How does a nanobody grip a surface where exposed hydrophobic side chains lie beside a cluster of charges? The target, a protein adenylyltransferase, presents leucine, phenylalanine and methionine along one helix, with acidic residues and lysines nearby. A binder has to cover the oily part while giving any charge it buries a partner.

Target sequence: MESKEEIICALKQQMPYLHQKYGVDKLALFGSFAKGNASRESDVDLVVEFNKTPGLRFMELAQHIEKTLGKKVDLLTPEGVRHIRVPKSRENIKKQMQYV

Starting nanobody: QVQLQESGGGLVQPGGSLRLSCAASGRTFGIKAASWFRQAPGKEREFVATAIWRDGSTFYADSVQGRFTVSRDNAKNTVYLQMNSLKPEDTAVYYCAILARGPGYPSELYWGQGTQVTVSS

Here is the predicted structure of the unmutated complex.
């Protein structure tokens, strides 16, 4: 799975399951895959919004998405994005976000 | 490949404080998240707190919000749980869990052996 379009398609198909099992409300792609300049070794960067504090499900969600995509995944939250201290980095993420 | 060692547990009076540490050792390709869980006798293991390594986000169970603080030291691969205003209902074995990068996917979940916290008069 190597393109932004393939990743978004796979995640869209998963969204009902992610919502039901892990409480995912919204999921957005950012980073190298969202920009279209990812390599085969690039992580898939996602911002995840939950409807409730995830607890252990955060770690299980990360593992599940990695298995689904066959790629390494980093998960951020909207709260984490808001507290990124470098304003340019924070603004770049917001501009790159593509909701699934 | 990764071993976790919790420390800092003990006996403390109600209203007191303890600081738990969880140090990761062994070969890691980086930590993605660390969590604390606890289990009282006869109860299921319950979530306490999580720190996400990349963005510094933290999450807390409602029962500890405002009293407990999770933090991390990236250089030492260590996560901390500062527990203030302790109550008898906080008595449990506290477990550290770490989600760590491997050479591939998926990331691996590691658990510590636990440290006992007892809050009693």
């Amino acid at each position: 799975m190597e393109s932004k379009e393939e990743i978004i398609c796979a995640l869209k198909q998963q969204m009902p399951y992610l919502h039901q099992k892990y409480g995912v409300d919204k999921l957005a792609l950012f980073g190298s895959f969202a920009k279209g300049n990812a390599s085969r070794e690039s992580d898939v960067d996602l911002v995840v919004e939950f409807n409730k504090t995830p607890g252990l499900r955060f770690m299980e969600l990360a593992q599940h998405i990695e298995k689904t995509l066959g790629k390494k995944v980093d998960l951020l939250t909207p709260e984490g994005v808001r507290h990124i201290r470098v304003p340019k980095s924070r603004e770049n993420i917001k501009k790159q976000m593509q909701y699934v | 490949q990764v071993q976790l060692q919790e420390s800092g547990g003990g006996l403390v009076q109600p209203g007191g404080s303890l600081r738990l540490s969880c140090a990761a050792s062994g070969r890691t390709f980086g930590i993605k998240a660390a969590s604390w869980f606890r289990q009282a006798p006869g109860k299921e293991r319950e979530f306490v707190a999580t720190a996400i390594w990349r963005d510094g986000s933290t999450f807390y169970a409602d029962s500890v919000q405002g009293r407990f603080t999770v933090s991390r030291d990236n250089a030492k691969n260590t996560v901390y749980l500062q527990m203030n205003s302790l109550k008898p209902e906080d008595t449990a074995v506290y477990y550290c869990a770490i989600l760590a990068r491997g050479p591939g996917y998926p990331s691996e979940l590691y658990w510590g052996q636990g440290t006992q916290v007892t809050v009693s008069s």

All structures and binding effects here are computed from modelled interfaces, and none is measured. Residues are numbered sequentially along each chain, with no antibody numbering scheme.

At the start, the binder's framework residues F37 and F47 cover the target's L56 and its T53/G55 loop. CDR2 reaches the target's F58, D45 and D74, while CDR3 lies across Q63, E66 and K67. Each candidate adds binder substitutions to the running best, initially this starting design.

What does A34S, in CDR1, do?

Prediction: The substitution is harmless. Alanine and serine both only graze the target's M59, and the added hydroxyl finds no hydrogen-bond partner on the target. The running best is unchanged.

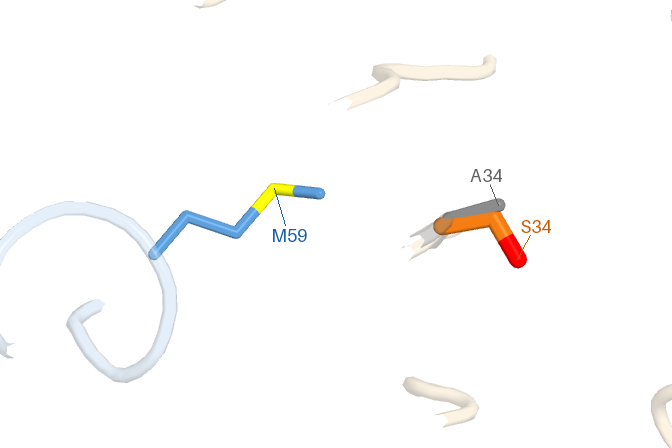
A34S beside the target's M59, with the old side chain gray, the new one orange and target residues blue. Dashes in these pictures mark polar contacts in a single prediction; the text counts only contacts that most of the models share.

How does S107K, in CDR3, fare?

Prediction: It underperforms in silico. Serine hydrogen-bonds to the target's E66. Lysine makes a salt bridge there and reaches the backbone of target V73, but the binder's K32 loses those same interactions. The long side chain seems to displace a neighbour, where the compact serine fits alongside it. Serine stays.

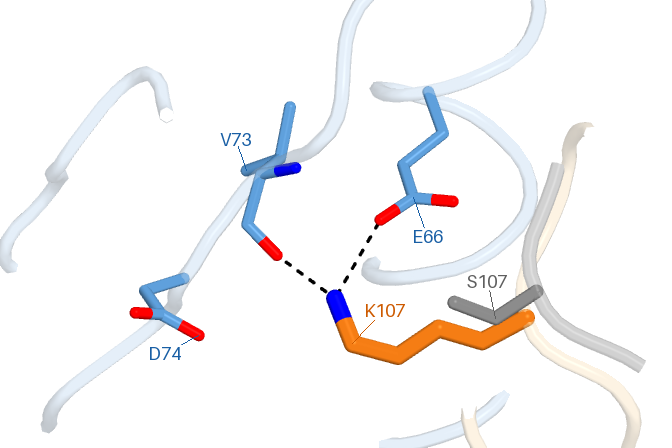
S107K with the target's E66, V73 and D74.

What follows from G104D in CDR3?

Prediction: Affinity is essentially unchanged, and glycine is kept. Although the target's K72 offers an opposite charge, aspartate merely brushes it, as glycine does. A new backbone hydrogen bond from binder P103 to that lysine brings no evident benefit.

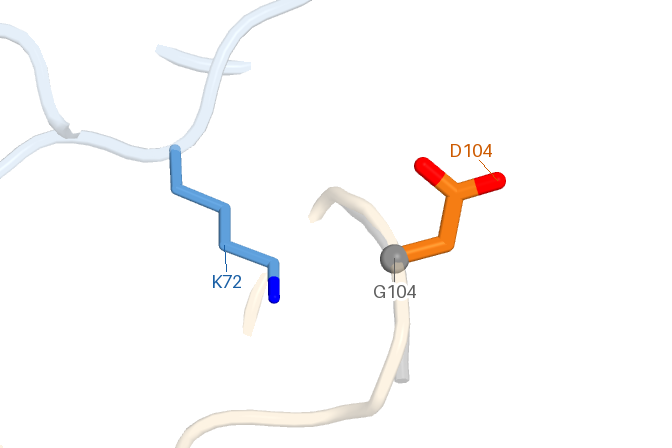
G104D near the target's K72.

What happens when K32L in CDR1 is paired with L109I in CDR3?

Prediction: The pair gives a predicted gain and becomes the running best. Position 32 gives up its salt bridge to target E66 and its hydrogen bond to the V73 backbone, leaving leucine in only faint contact. The binder's R101 takes over the bond to V73, and its G102 forms a backbone hydrogen bond with target K72. Meanwhile I109 settles against the target's M59 and Q63, which L109 hardly reaches. Closer packing and a rearranged CDR3 may both help, but neither substitution is tested alone.

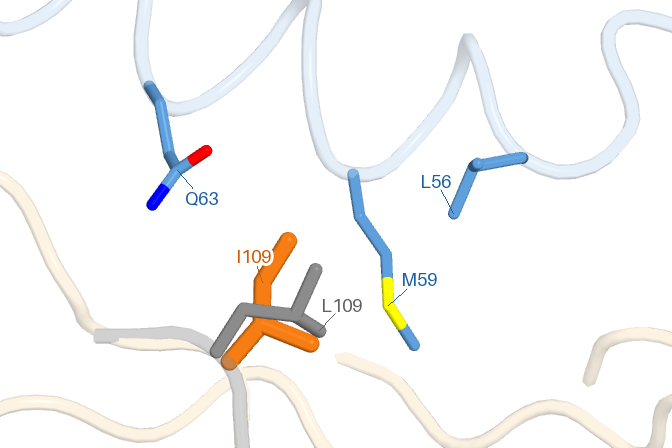
L109I with the target's L56, M59 and Q63.

With those two carried forward, what is the effect of P106L in CDR3?

Prediction: Predicted affinity decreases, so proline remains. Proline rests on the target's Q63 and K67, whereas leucine shifts to E66 and K67, and the bond from binder G102 to target K72 disappears. Proline's ring restricts the backbone and probably holds the loop in a shape that suits this helix.

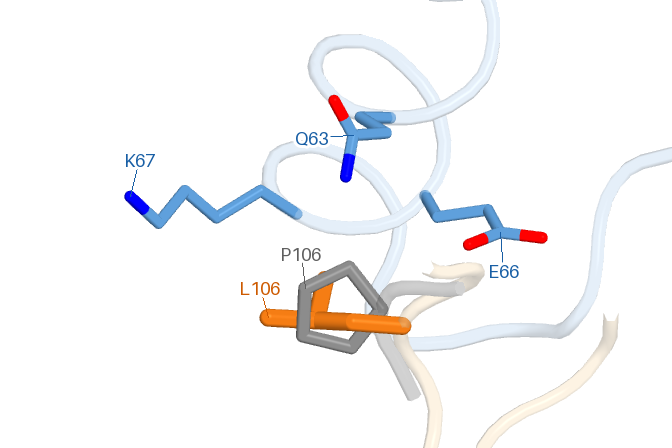
P106L with the target's Q63, E66 and K67.

Does T28I, in CDR1, make a difference?

Prediction: The candidate is level with the running best and is not adopted. Neither residue makes lasting contact with the target, so the extra hydrophobic surface has nothing there to cover.

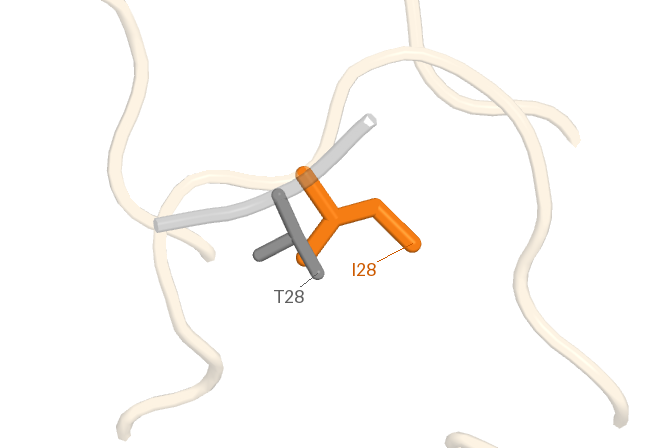
T28I, with no target residue close enough to be drawn.

How do P106L and S107G perform together in CDR3?

Prediction: This is a poorer predicted binder and is set aside. Leucine again moves from target Q63 toward E66. Glycine preserves the backbone hydrogen bonds to those two residues but lacks serine's hydroxyl for E66, and the binder's R101 trades its salt bridge with target D43 for one with E66. Since P106L is unfavorable alone, glycine's share is unclear.

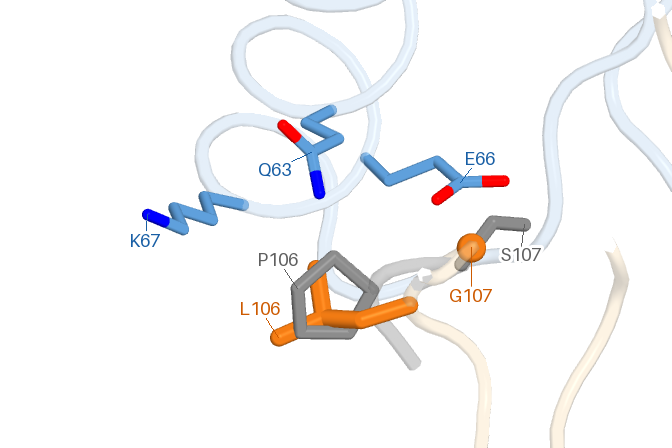
P106L and S107G with the target's Q63, E66 and K67.

What does S57Y do in CDR2?

Prediction: There is no appreciable change, and the running best stands. Serine's hydrogen bond to the target's T77 gives way to ring packing against E79, G80 and H83, while binder F59 loses its contact with T77. The gains and losses appear to cancel.

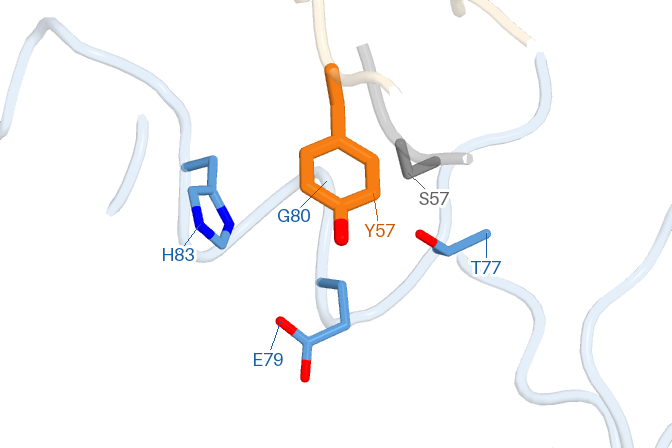
S57Y with the target's T77, E79, G80 and H83.

What comes of combining Y105R with P106L in CDR3?

Prediction: The result is a predicted loss, and neither is kept. Tyrosine lies against the target's G70, while arginine only skims K72, a like charge. Leucine again forfeits proline's contact with target Q63. The known cost of P106L could explain the result without any penalty from arginine.

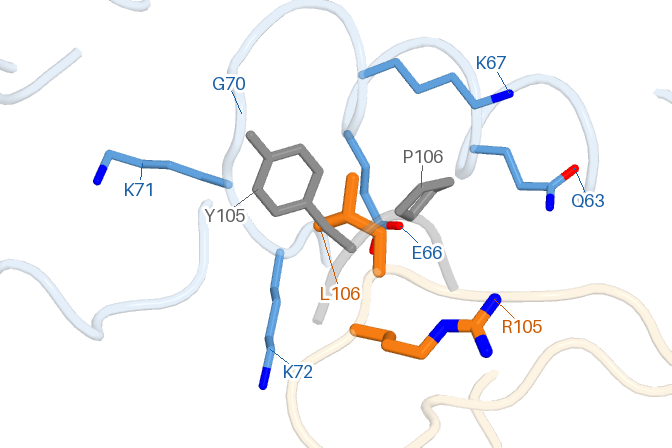
Y105R and P106L with the target's Q63, E66, K67, G70, K71 and K72.

How does L32S, in CDR1, compare?

Prediction: It performs about equally in silico, so leucine stays. Leucine sits loosely by the target's E66, V73 and D74, and serine just brushes D74. This suggests that the earlier gain does not depend on hydrophobic packing at position 32.

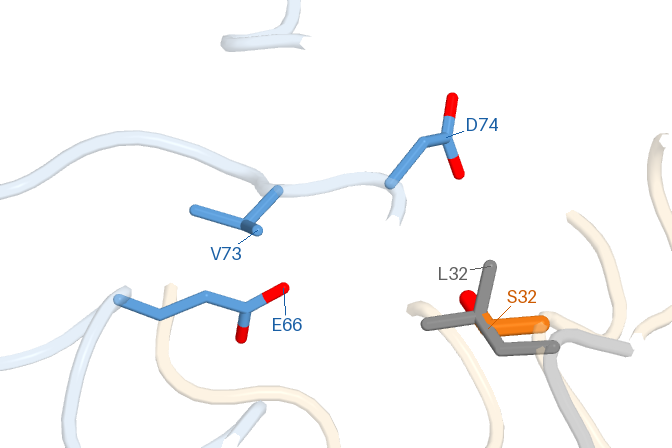
L32S with the target's E66, V73 and D74.

What about L32N in CDR1 with L99F in CDR3?

Prediction: The pair is predicted to be harmful and is dropped. Asparagine adds a hydrogen bond to the backbone of target V73, and phenylalanine extends leucine's contact with M59 to A62 and Q63. However, binder I109 loses target Q63, and binder R54 no longer leans on target D74. The larger ring may crowd its neighbours, though the two effects cannot be separated.

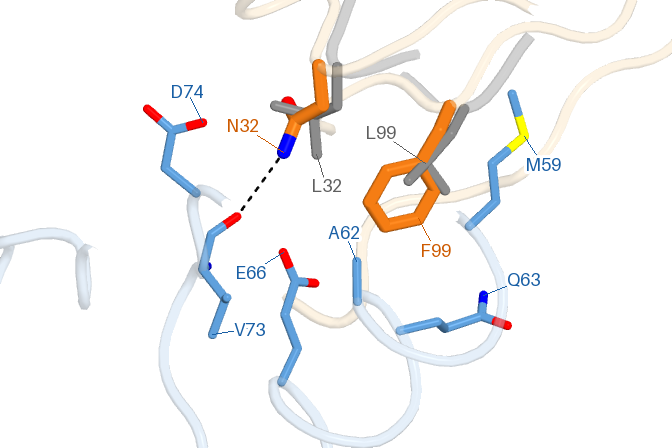
L32N and L99F with the target's M59, A62, Q63, E66, V73 and D74.

How does CDR3 respond to P103G plus I109F?

Prediction: The candidate underperforms in silico, and the running best holds. Glycine loses proline's slight contact with target K72. Phenylalanine keeps isoleucine's contacts with M59 and Q63 and adds E60, yet binder A97 comes away from target M59 and binder F47 from target T53. Either a looser loop or a bulkier side chain could be responsible.

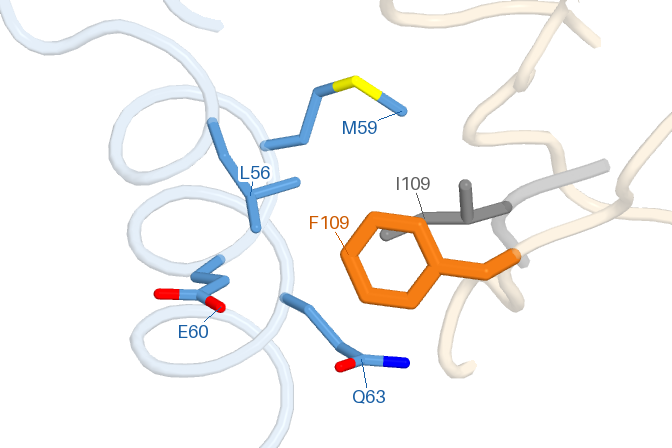
I109F with the target's L56, M59, E60 and Q63.

What is the outcome of D55E with F59Y in CDR2?

Prediction: Together they are harmless, but they are not carried forward. Glutamate retains packing on the target's L76 and G80 and reaches I84, while losing aspartate's hydrogen bond to the T77 backbone. Tyrosine adds its own hydrogen bond to T77 but leaves target P54. These conservative changes seem to exchange contacts of similar worth.

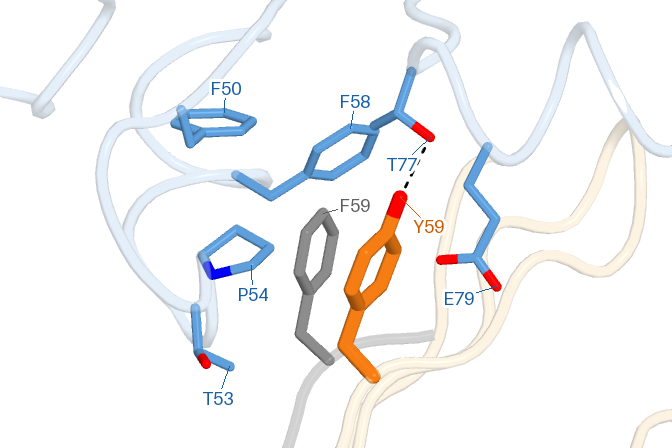
F59Y with the target's F50, T53, P54, F58, T77 and E79.

What results from T50S in CDR2 and R101G in CDR3?

Prediction: Predicted affinity decreases sharply, and both are discarded. Threonine only grazes the target's G55, so serine has little contact to lose. Arginine forms a salt bridge with target D43, lies along K72 and hydrogen-bonds to the V73 backbone, all of which glycine replaces with a backbone bond to K72. The binder's Y105 and P106 also lose contacts. Removing arginine is the likelier cause, although it is not tested alone.

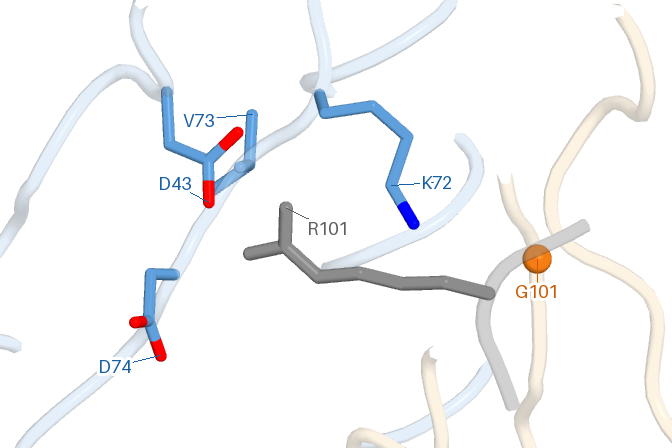
R101G with the target's D43, K72, V73 and D74.

How does S57G, in CDR2, turn out?

Prediction: It brings a large predicted gain and becomes the running best. Serine's hydrogen bond to target T77 is gone, and glycine scarcely meets E79 and G80, but its neighbours shift. Binder I52 now packs against target L76, and binder D55 moves from L76 to I84 while hydrogen-bonding to the V81 backbone. Tyrosine also removes the T77 bond without such a gain, so the benefit probably comes from glycine's small size or backbone freedom letting the loop settle.

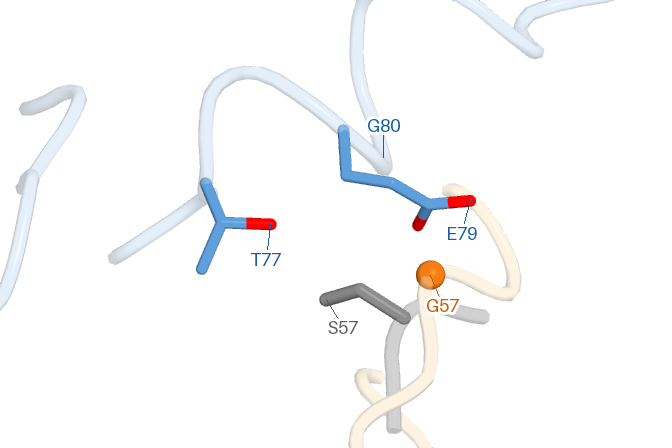
S57G with the target's T77, E79 and G80.

With G57 in place, what do F59V in CDR2 and S107I in CDR3 do?

Prediction: They make a far poorer predicted binder and are not retained. The binder's F59 covers the target's T53, P54 and F58, a patch that valine is too short to fill. Isoleucine packs against target Q63 and E66 but loses serine's hydrogen bonds to E66. The recently gained contacts of binder I52 with L76 and D55 with V81 vanish too. Either substitution, or both, may account for the loss.

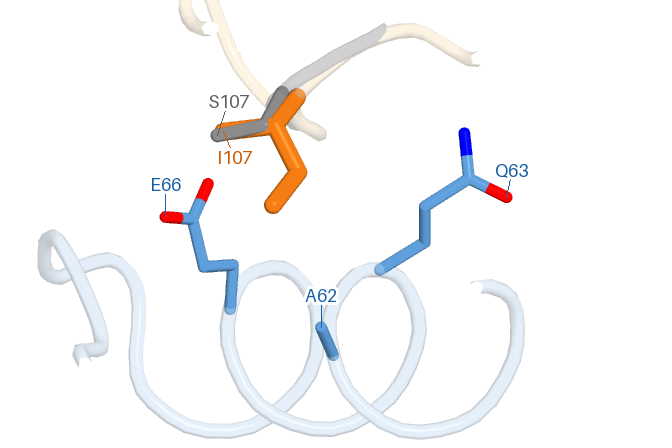
S107I with the target's A62, Q63 and E66.

What is the effect of D55N in CDR2 with P106S in CDR3?

Prediction: The pair shows a large predicted loss, leaving the running best unchanged. Asparagine hydrogen-bonds to the backbone of target G80 instead of V81, and exchanges I84 for L76. Serine abandons proline's packing on target Q63 and K67 and only brushes E66. Losing proline fits the P106L result, but the removed negative charge may matter as well.

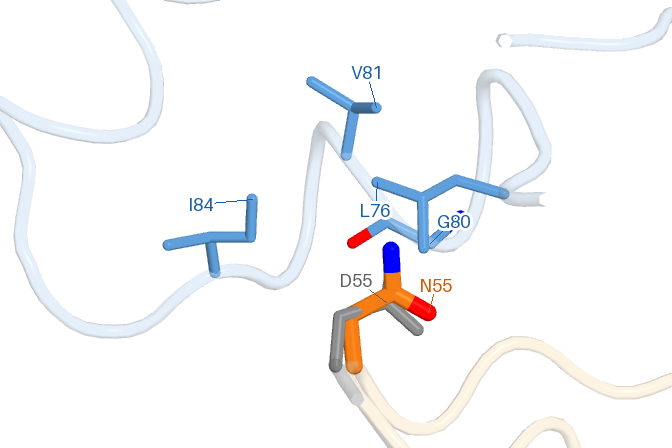
D55N with the target's L76, G80, V81 and I84.

The overall best carries K32L, S57G and L109I. It far outperforms the starting design in silico, and its interface is modelled with confidence.

Final nanobody: QVQLQESGGGLVQPGGSLRLSCAASGRTFGILAASWFRQAPGKEREFVATAIWRDGGTFYADSVQGRFTVSRDNAKNTVYLQMNSLKPEDTAVYYCAILARGPGYPSEIYWGQGTQVTVSS

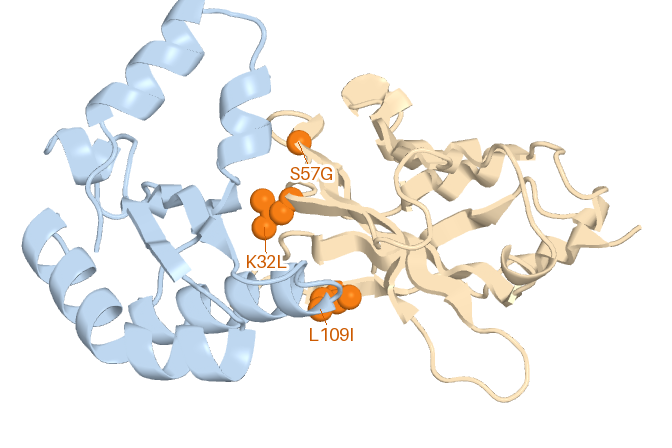
The final complex, with the target pale blue, the binder pale orange and the side chains that differ from the start as orange spheres.

What, then, does this target want from a binder? The predictions favor hydrophobic cover for its L56, F58 and M59, supplied by the binder's A33, F37, I52, F59, L99, I109 and W111, with F47 on the adjacent loop. Position 59 appears to suit an aromatic ring, and positions 99 and 109 aliphatic side chains. For the target's acidic D43, D45 and D74, the models retain the binder's R101 and R54, although R54 is never varied.

The predictions also favor side chains that shape the binder's loops: glycine at 57, next to an acidic residue at 55, and proline at 106, next to a small hydrogen-bonding serine at 107 facing target E66. Positions 28, 34 and 104 tolerate the changes tried, and position 32 accepts leucine or serine. They argue against replacing P106 or putting a long side chain at 107 and, less certainly because the substitutions come in pairs, against removing R101, shrinking F59 or placing phenylalanine at 99 or 109.